# Design review: a nanobody against a Streptococcus sobrinus PD-(D/E)XK protein

The target was a PD-(D/E)XK nuclease superfamily protein from Streptococcus sobrinus, or possibly one domain of it.

Target sequence: MIKRRGFDVYRDDKFVGKIVPHTRFYDWLKENNLENTNAKQWDPDECFINYENKTVYIIEKKWQQTSGSVDEKLFGFGNKRRLYQRILDSVEDPFSVQFVFVGNDFFKQKSYRNYFEMLRGDGVKIMIDEYDMVYFGLY

The site covered an arginine-rich helix and the loop and strand that follow it. The binder was a 114-residue nanobody.

Starting binder sequence: QVQLVESGGGLVQAEGSLRLSCLVSGDSISTYTLGWYRQAPGKQREFVARIRDDGDTKYADSVRGRFTISKDNSKKTLYLQMGSLQPEDTAVYYCRLYGAGNYWGQGTQVTVSS

Folding the sequences together gives this model.
């Protein structure tokens, strides 16, 4: 049974990880003696930190968008993944970053097909009209 | 499906050299971080070296100046050149690929005799 207590996540009373809202990711960095070395503090919509598989899931969610501004953001996600990973790489056994885009049915349009193929090639996970908890290692 | 296969381990005398390789199956390795870790019997696995997508390297203090990490993106291969080997370098050496997912190889044994 998955159970949340504050920011902490448990499976059958065993600690699995932390769900941290946007700005709290940088608090977690400080707790782990990591500092943001990037010029800008990017605030993810949500972050799940899985201690069992040592993965930090950076989650960006978009719902019912008009065309335009989201398209430009999509171009940056591959580079953001790499820049987030560089923050973590200052230690010897870092967590791995996994960047996840979660979108609604709007993004099933054919005009996004090439964007998502390129993002998947850059190591970004794409979830459209779903939120796959198995992917995050919770089940 | 990413798989990592180490090779190049073996028995070597103290002060000798070995070169480890790690072949990565699947897509490009160019945007990920790759590293070497090692585990001696009865000890925890420890960091040896890593190389980032931009070529930046980091080494454990115990191997700095003796080991060199490198990669060849076109061959999807990570290398560890080990020189001036000492008995305390005896361990199973693992390669790791991370920065999207978190993958480990099966390990290759390095044994340094005195």
């Amino acid at each position: 049974m998955i159970k949340r207590r504050g920011f902490d996540v448990y499976r059958d009373d065993k600690f699995v990880g932390k769900i941290v809202p946007h700005t709290r990711f940088y608090d977690w960095l400080k707790e782990n003696n990591l500092e943001n070395t990037n010029a800008k503090q990017w605030d993810p919509d949500e972050c799940f930190i899985n201690y069992e598989n040592k993965t930090v899931y950076i989650i960006e969610k978009k719902w019912q968008q008009t065309s335009g501004s989201v398209d430009e953001k999509l171009f940056g996600f591959g580079n953001k993944r790499r820049l987030y990973q560089r923050i973590l790489d200052s230690v010897e056994d870092p967590f791995s970053v996994q960047f996840v885009f979660v979108g609604n049915d709007f993004f099933k349009q054919k005009s996004y097909r090439n964007y998502f193929e390129m993002l998947r090639g850059d190591g970004v996970k794409i979830m459209i009209d779903e939120y796959d908890m198995v992917y995050f290692g919770l089940y | 499906q990413v798989q990592l296969v180490e090779s190049g381990g073996g028995l070597v005398q103290a002060e000798g050299s070995l070169r480890l390789s790690c072949l990565v199956s699947g897509d490009s390795i160019s945007t990920y971080t790759l590293g070497w870790y090692r585990q001696a019997p009865g000890k925890q696995r420890e960091f040896v070296a890593r190389i980032r997508d931009d070529g930046d390297t980091k080494y454990a203090d115990s191997v700095r100046g003796r080991f060199t990490i490198s990669k060849d993106n076109s061959k999807k291969t990570l290398y560890l050149q080990m020189g001036s080997l000492q008995p305390e370098d005896t361990a199973v050496y693992y390669c790791r690929l991370y920065g999207a997912g978190n993958y480990w190889g099966q390990g290759t044994q390095v044994t340094v005799s005195s």

Numbering is sequential along each chain and follows no antibody scheme. The target's helix presented R81, R82, Q85, R86 and D89, its loop ran from V91 to F95, and its strand continued through S96, V97 and Q98. All structures and outcomes here were predicted by computation, and none was tested experimentally.

## 1. R96N and N102I

In the starting design, which served as the baseline, CDR3 residue R96 formed a salt bridge with target D93 and hydrogen-bonded to the backbone of target P94. Binder N102 bonded to the target's N53 backbone and rested against its S96. Introducing R96N and N102I left predicted affinity about unchanged, and neither was kept.

N96 had no lasting contact, while I102 lay against target N53. Binder Y37 switched its hydrogen bond from the target's E92 backbone to D93, which may have offset the lost salt bridge.

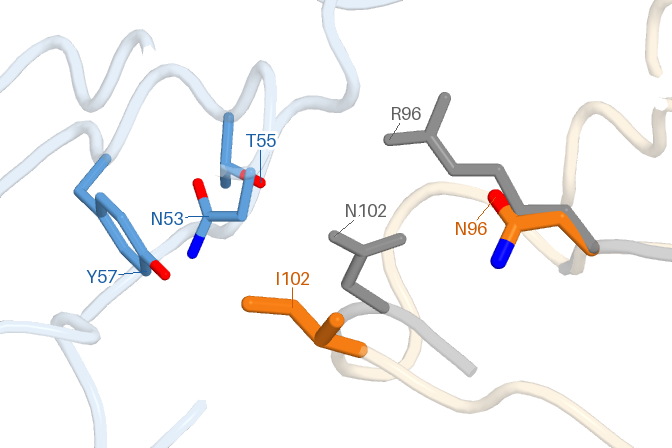
R96N and N102I with target N53, T55 and Y57 in blue, old side chains in gray and new ones in orange, the old binder laid onto the new pose. Each close-up shows one of several predicted models, with close polar atoms joined by dashes; the discussion ignores those that don't recur across predictions.

## 2. T31D

T31, in CDR1, hydrogen-bonded to target R81 through both backbone and side chain, and touched target R82. Against the baseline, the T31D variant lost on predicted affinity and was dropped.

D31 kept only the backbone bond and sat near target D122. Like-charge repulsion and the lost threonine contacts probably outweighed any attraction to the arginines.

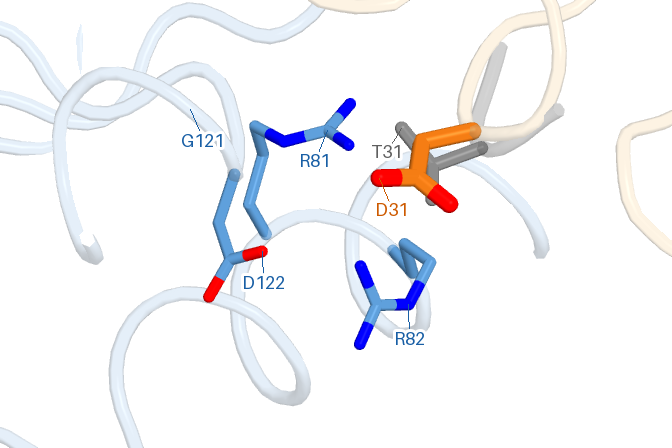
T31D with target R81, R82, G121 and D122.

## 3. Y32S and G101F

Y32, in CDR1, lay against target R81, while the backbone of CDR3 residue G101 bonded to target S96 and Q98. Carrying Y32S and G101F, the modelled complex appeared far less stable than the baseline, and both were discarded.

The binder could not be placed reliably. Removing the tyrosine ring or crowding the target strand with phenylalanine could each have been responsible.

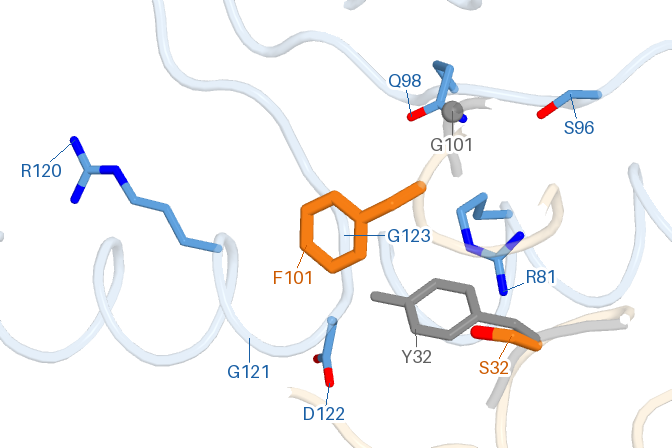
Y32S and G101F with target R81, S96, Q98 and R120 through G123.

## 4. D53V and G99N

D53, in CDR2, formed salt bridges with target R82 and R86. The backbone of G99, in CDR3, bonded to target R81 and S96. The computed binding outlook for D53V with G99N was strongly negative, so the baseline stood.

No dependable binding mode emerged. Valine cannot pair with the arginines, which offered a plausible cause, although an effect of N99 could not be excluded.

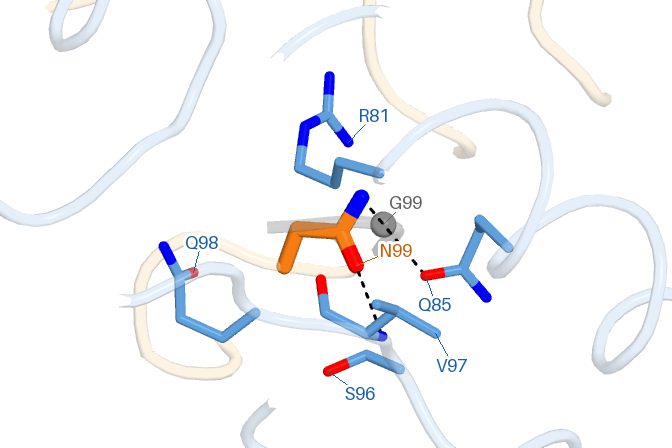
G99N with target R81, Q85 and S96 through Q98.

## 5. G99E

This design changed only binder G99, whose contacts with target R81 and S96 ran through its backbone. Introducing G99E increased predicted affinity, and the design became the baseline.

E99 formed a salt bridge with target R81, touched target Q85 and V97, and kept the backbone bond to S96. Elsewhere, target D93 lost its salt bridge with binder R96 and gained contacts with framework residues Y37 and F47. The benefit probably came from an acid long enough to reach the target's R81.

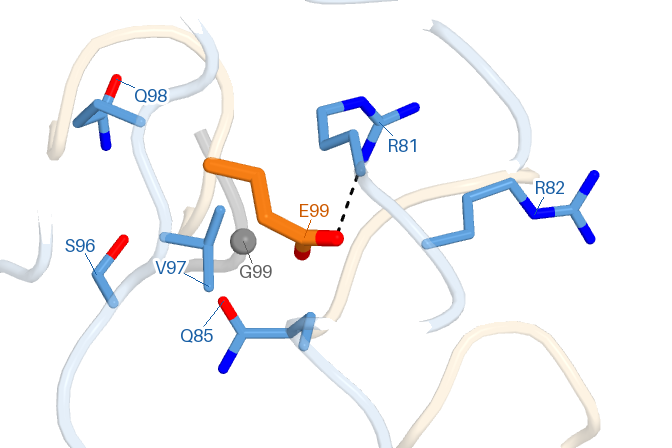
G99E with target R81, R82, Q85, S96 and V97.

## 6. T31S

T31S removed a methyl group from the binder residue that bonded to target R81 and touched R82. Against the baseline, the variant lost heavily on predicted affinity and was set aside.

Although serine kept the hydroxyl, no reliable pose was found. Threonine's branch may have oriented that group, but the contacts did not explain why serine fared so badly.

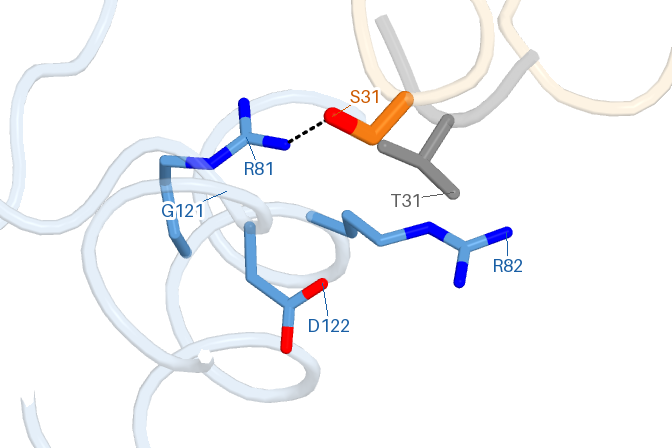
T31S with target R81, R82, G121 and D122.

## 7. Y59M and A100R

Y59, in CDR2, only grazed target E92, and A100, in CDR3, scarcely reached target Q98. Carrying Y59M and A100R, the modelled complex appeared more stable than the baseline, and both were carried forward.

M59 remained marginal, and R100 found no consistent partner. Binder D61 gained a backbone hydrogen bond to target E92, while binder Y32 lost one to the backbone of target G123. These changes did not clearly explain the gain, and neither mutation could be credited alone.

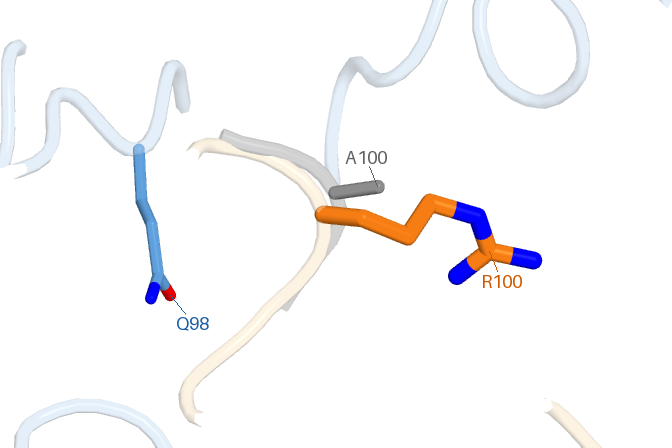
A100R with target Q98.

## 8. R52D

R52, in CDR2, lay against target R86 and D89, bringing two positive charges close together. The computed binding outlook for R52D was strongly negative, and arginine stayed.

The model could not settle on a pose. Reversing the charge might have relieved repulsion from target R86, but it probably sacrificed the long side chain's packing and placed an acid near target D89.

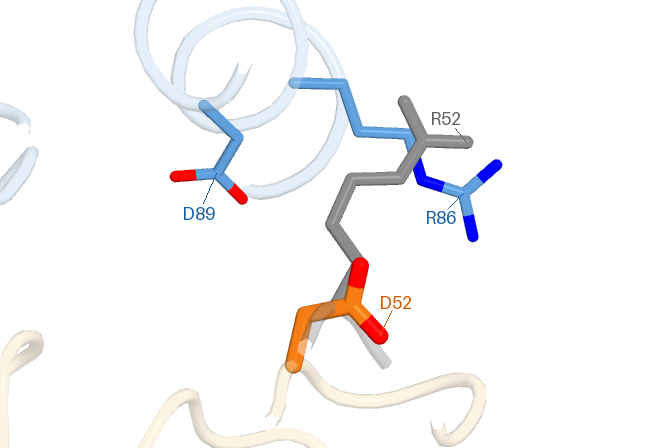
R52D with target R86 and D89.

## 9. D53E and N102F

Binder D53 paired with target R82 and R86, and binder N102 now hydrogen-bonded to target T55. Introducing D53E and N102F sharply decreased predicted affinity, and neither was adopted.

The new contacts could not be assigned with confidence. Glutamate preserved the charge but may have misplaced it, while phenylalanine could not supply the side-chain hydrogen bond. The two effects were not separated.

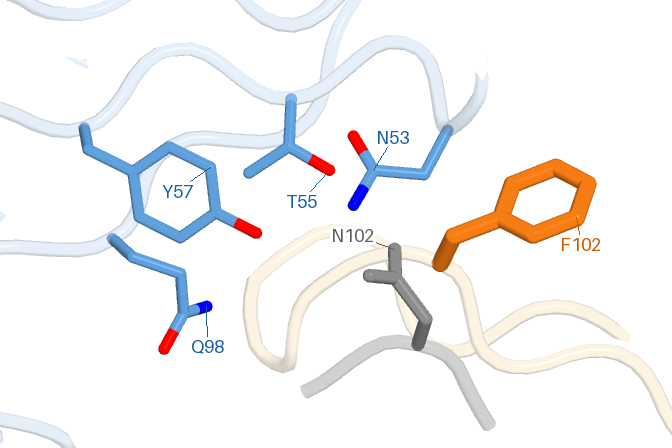
N102F with target N53, T55, Y57 and Q98.

## 10. R52W and K58R

In CDR2, R52 touched target R86 and D89, and K58 lay along target S90, V91 and E92. Against the baseline, the variant with R52W and K58R lost by a wide margin on predicted affinity and was rejected.

No trustworthy complex resulted. A rigid indole may have fitted poorly against the helix, though this design alone could not rule out a cost from K58R.

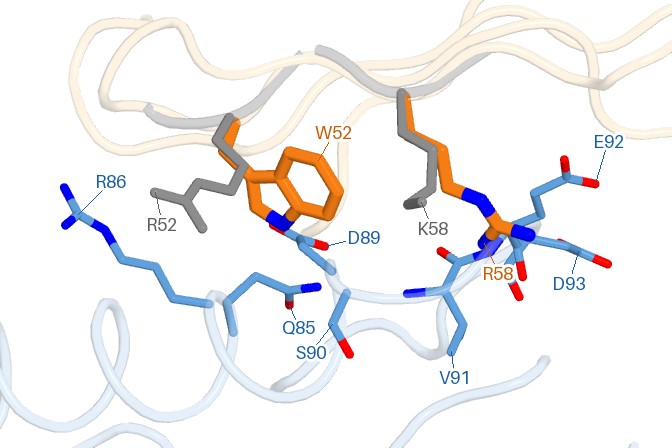
R52W and K58R, laid onto the earlier design's pose, with target R86 and D89 through D93.

## 11. R50P

R50, in CDR2, bonded to the backbone of target D89 and touched both that residue and target P94. Carrying R50P, the modelled complex appeared much less stable than the baseline, which was retained.

P50 made no persistent contact. Binder K58 also lost target S90 and V91, and binder D61 lost its bond to target E92. Proline probably both removed useful packing and distorted the backbone supporting those residues.

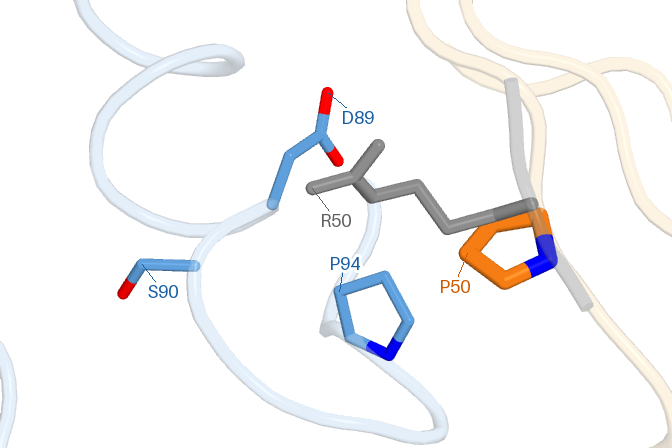
R50P with target D89, S90 and P94.

## 12. Y98H

Y98, in CDR3, rested on target P94 and S96. The computed binding outlook for Y98H was strongly negative, and the mutation was not kept.

H98 touched only target S96, and binder F47 also lost contact with target P94. A new bond from binder R100 to the backbone of target R120 did not compensate. The smaller, more polar ring probably covered the proline poorly.

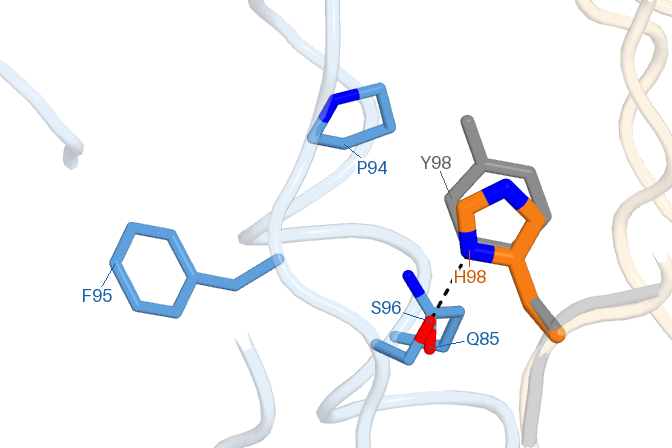
Y98H with target Q85, P94, F95 and S96.

## 13. Y98F and E99D

Binder Y98 covered target P94 and S96, while binder E99 paired with target R81, touched Q85 and bonded to S96. Introducing Y98F and E99D decreased predicted affinity, leaving the baseline in place.

F98 spread across target Q85, P94, F95 and S96, but D99 lost the salt bridge and merely brushed the target. The shorter acid was the likelier cause, although it was not tested alone.

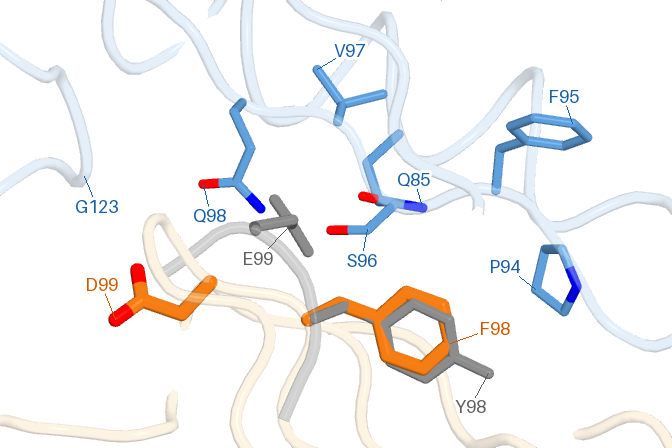
Y98F and E99D with target Q85, P94 through Q98, and G123.

## 14. R50I and Y98F

Binder R50 bonded to the target's D89 backbone and touched its D89 and P94, while binder Y98 met target P94 and S96. Against the baseline, the variant with R50I and Y98F won on predicted affinity and replaced it.

I50 gave up the hydrogen bond but kept the packing, and F98 added target F95. Binder Y32 regained its bond to the backbone of target G123. A more nonpolar surface around target P94 plausibly helped, though the gain belonged to the pair.

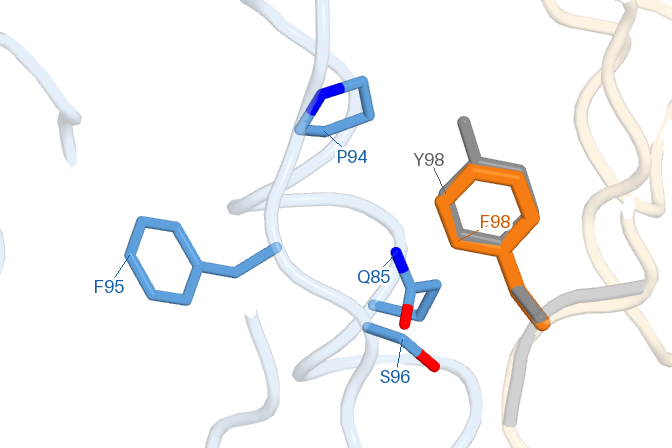
Y98F with target Q85, P94, F95 and S96.

## 15. R52W

Binder R52, still lying against target R86 and D89, was changed to tryptophan with no accompanying mutation. Carrying R52W, the modelled complex appeared far less stable than the baseline, and arginine was retained.

The binder's placement was again uncertain, so tryptophan did not need K58R to disrupt the prediction. Together with R52D, this suggested a need for a long, flexible and perhaps positive side chain beside target D89.

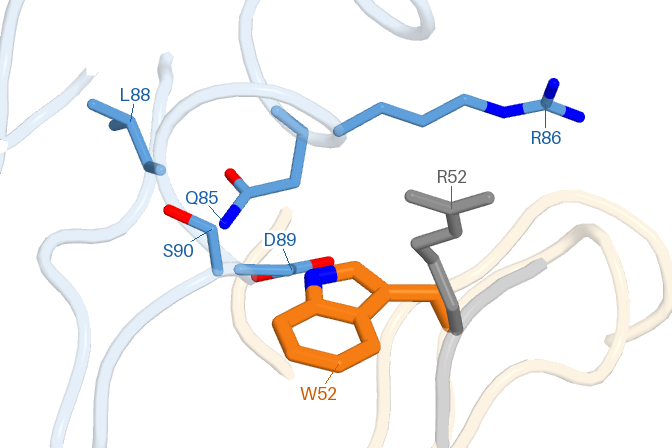
R52W, laid onto the earlier design's pose, with target Q85, R86, L88, D89 and S90.

## 16. T31N and D54E

Binder T31 bonded to target R81 and touched R82, while D54, in CDR2, formed a salt bridge with target R86 and lay against it. The computed binding outlook for T31N with D54E was negative, and both were dropped.

E54 preserved the contacts with target R86. N31 still touched target R82 but lost the bonds to R81, which made it the more likely cause, in line with the other replacements of T31.

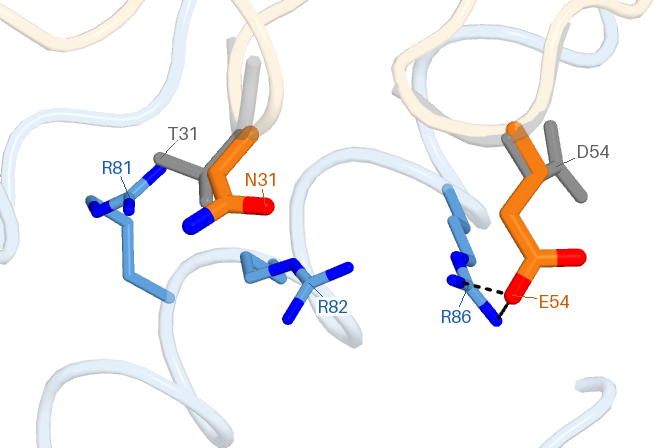
T31N and D54E with target R81, R82 and R86.

## Best design and what the target favored

Design 14 was the best overall, carrying R50I, Y59M, Y98F, G99E and A100R. It was predicted to bind far better than the starting nanobody, with a confidently modelled interface.

Final binder sequence: QVQLVESGGGLVQAEGSLRLSCLVSGDSISTYTLGWYRQAPGKQREFVAIIRDDGDTKMADSVRGRFTISKDNSKKTLYLQMGSLQPEDTAVYYCRLFERGNYWGQGTQVTVSS

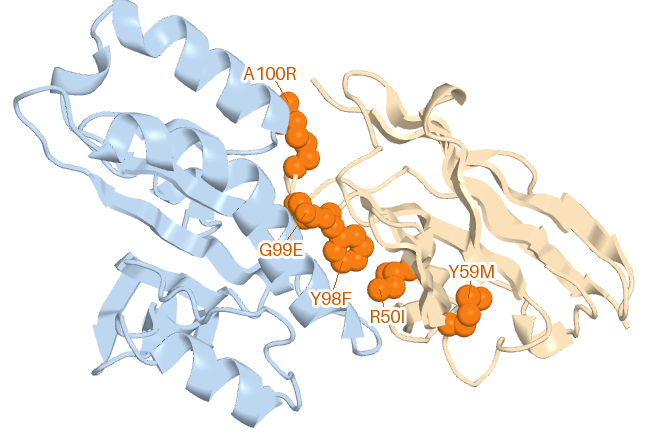
The whole final complex, with the target in pale blue, the binder in pale orange and side chains that differ from the start as orange spheres.

Along the helix, the predictions favored acids of suitable reach: binder E99 for target R81, binder D53 for target R82 and R86, and binder D54 for target R86. Charge alone was a poor guide, since binder T31 and R52 both faced arginines yet outperformed every replacement tried, including aspartate.

Around target P94, they favored nonpolar cover from binder F47, I50 and F98, with binder Y37 bonding to target D93 and binder K58 lying along target S90 to E92. At the target's strands, the best design kept the backbone bond of binder G101 and the polar side chain of binder N102, though neither position was varied alone.

In the binder, the predictions argued against proline at 50, histidine at 98 and substitutions at 31 or 52. Less certainly, because the mutations came in pairs, they also disfavored a shorter acid at 99, changes to Y32 or D53, and phenylalanine at 101 or 102.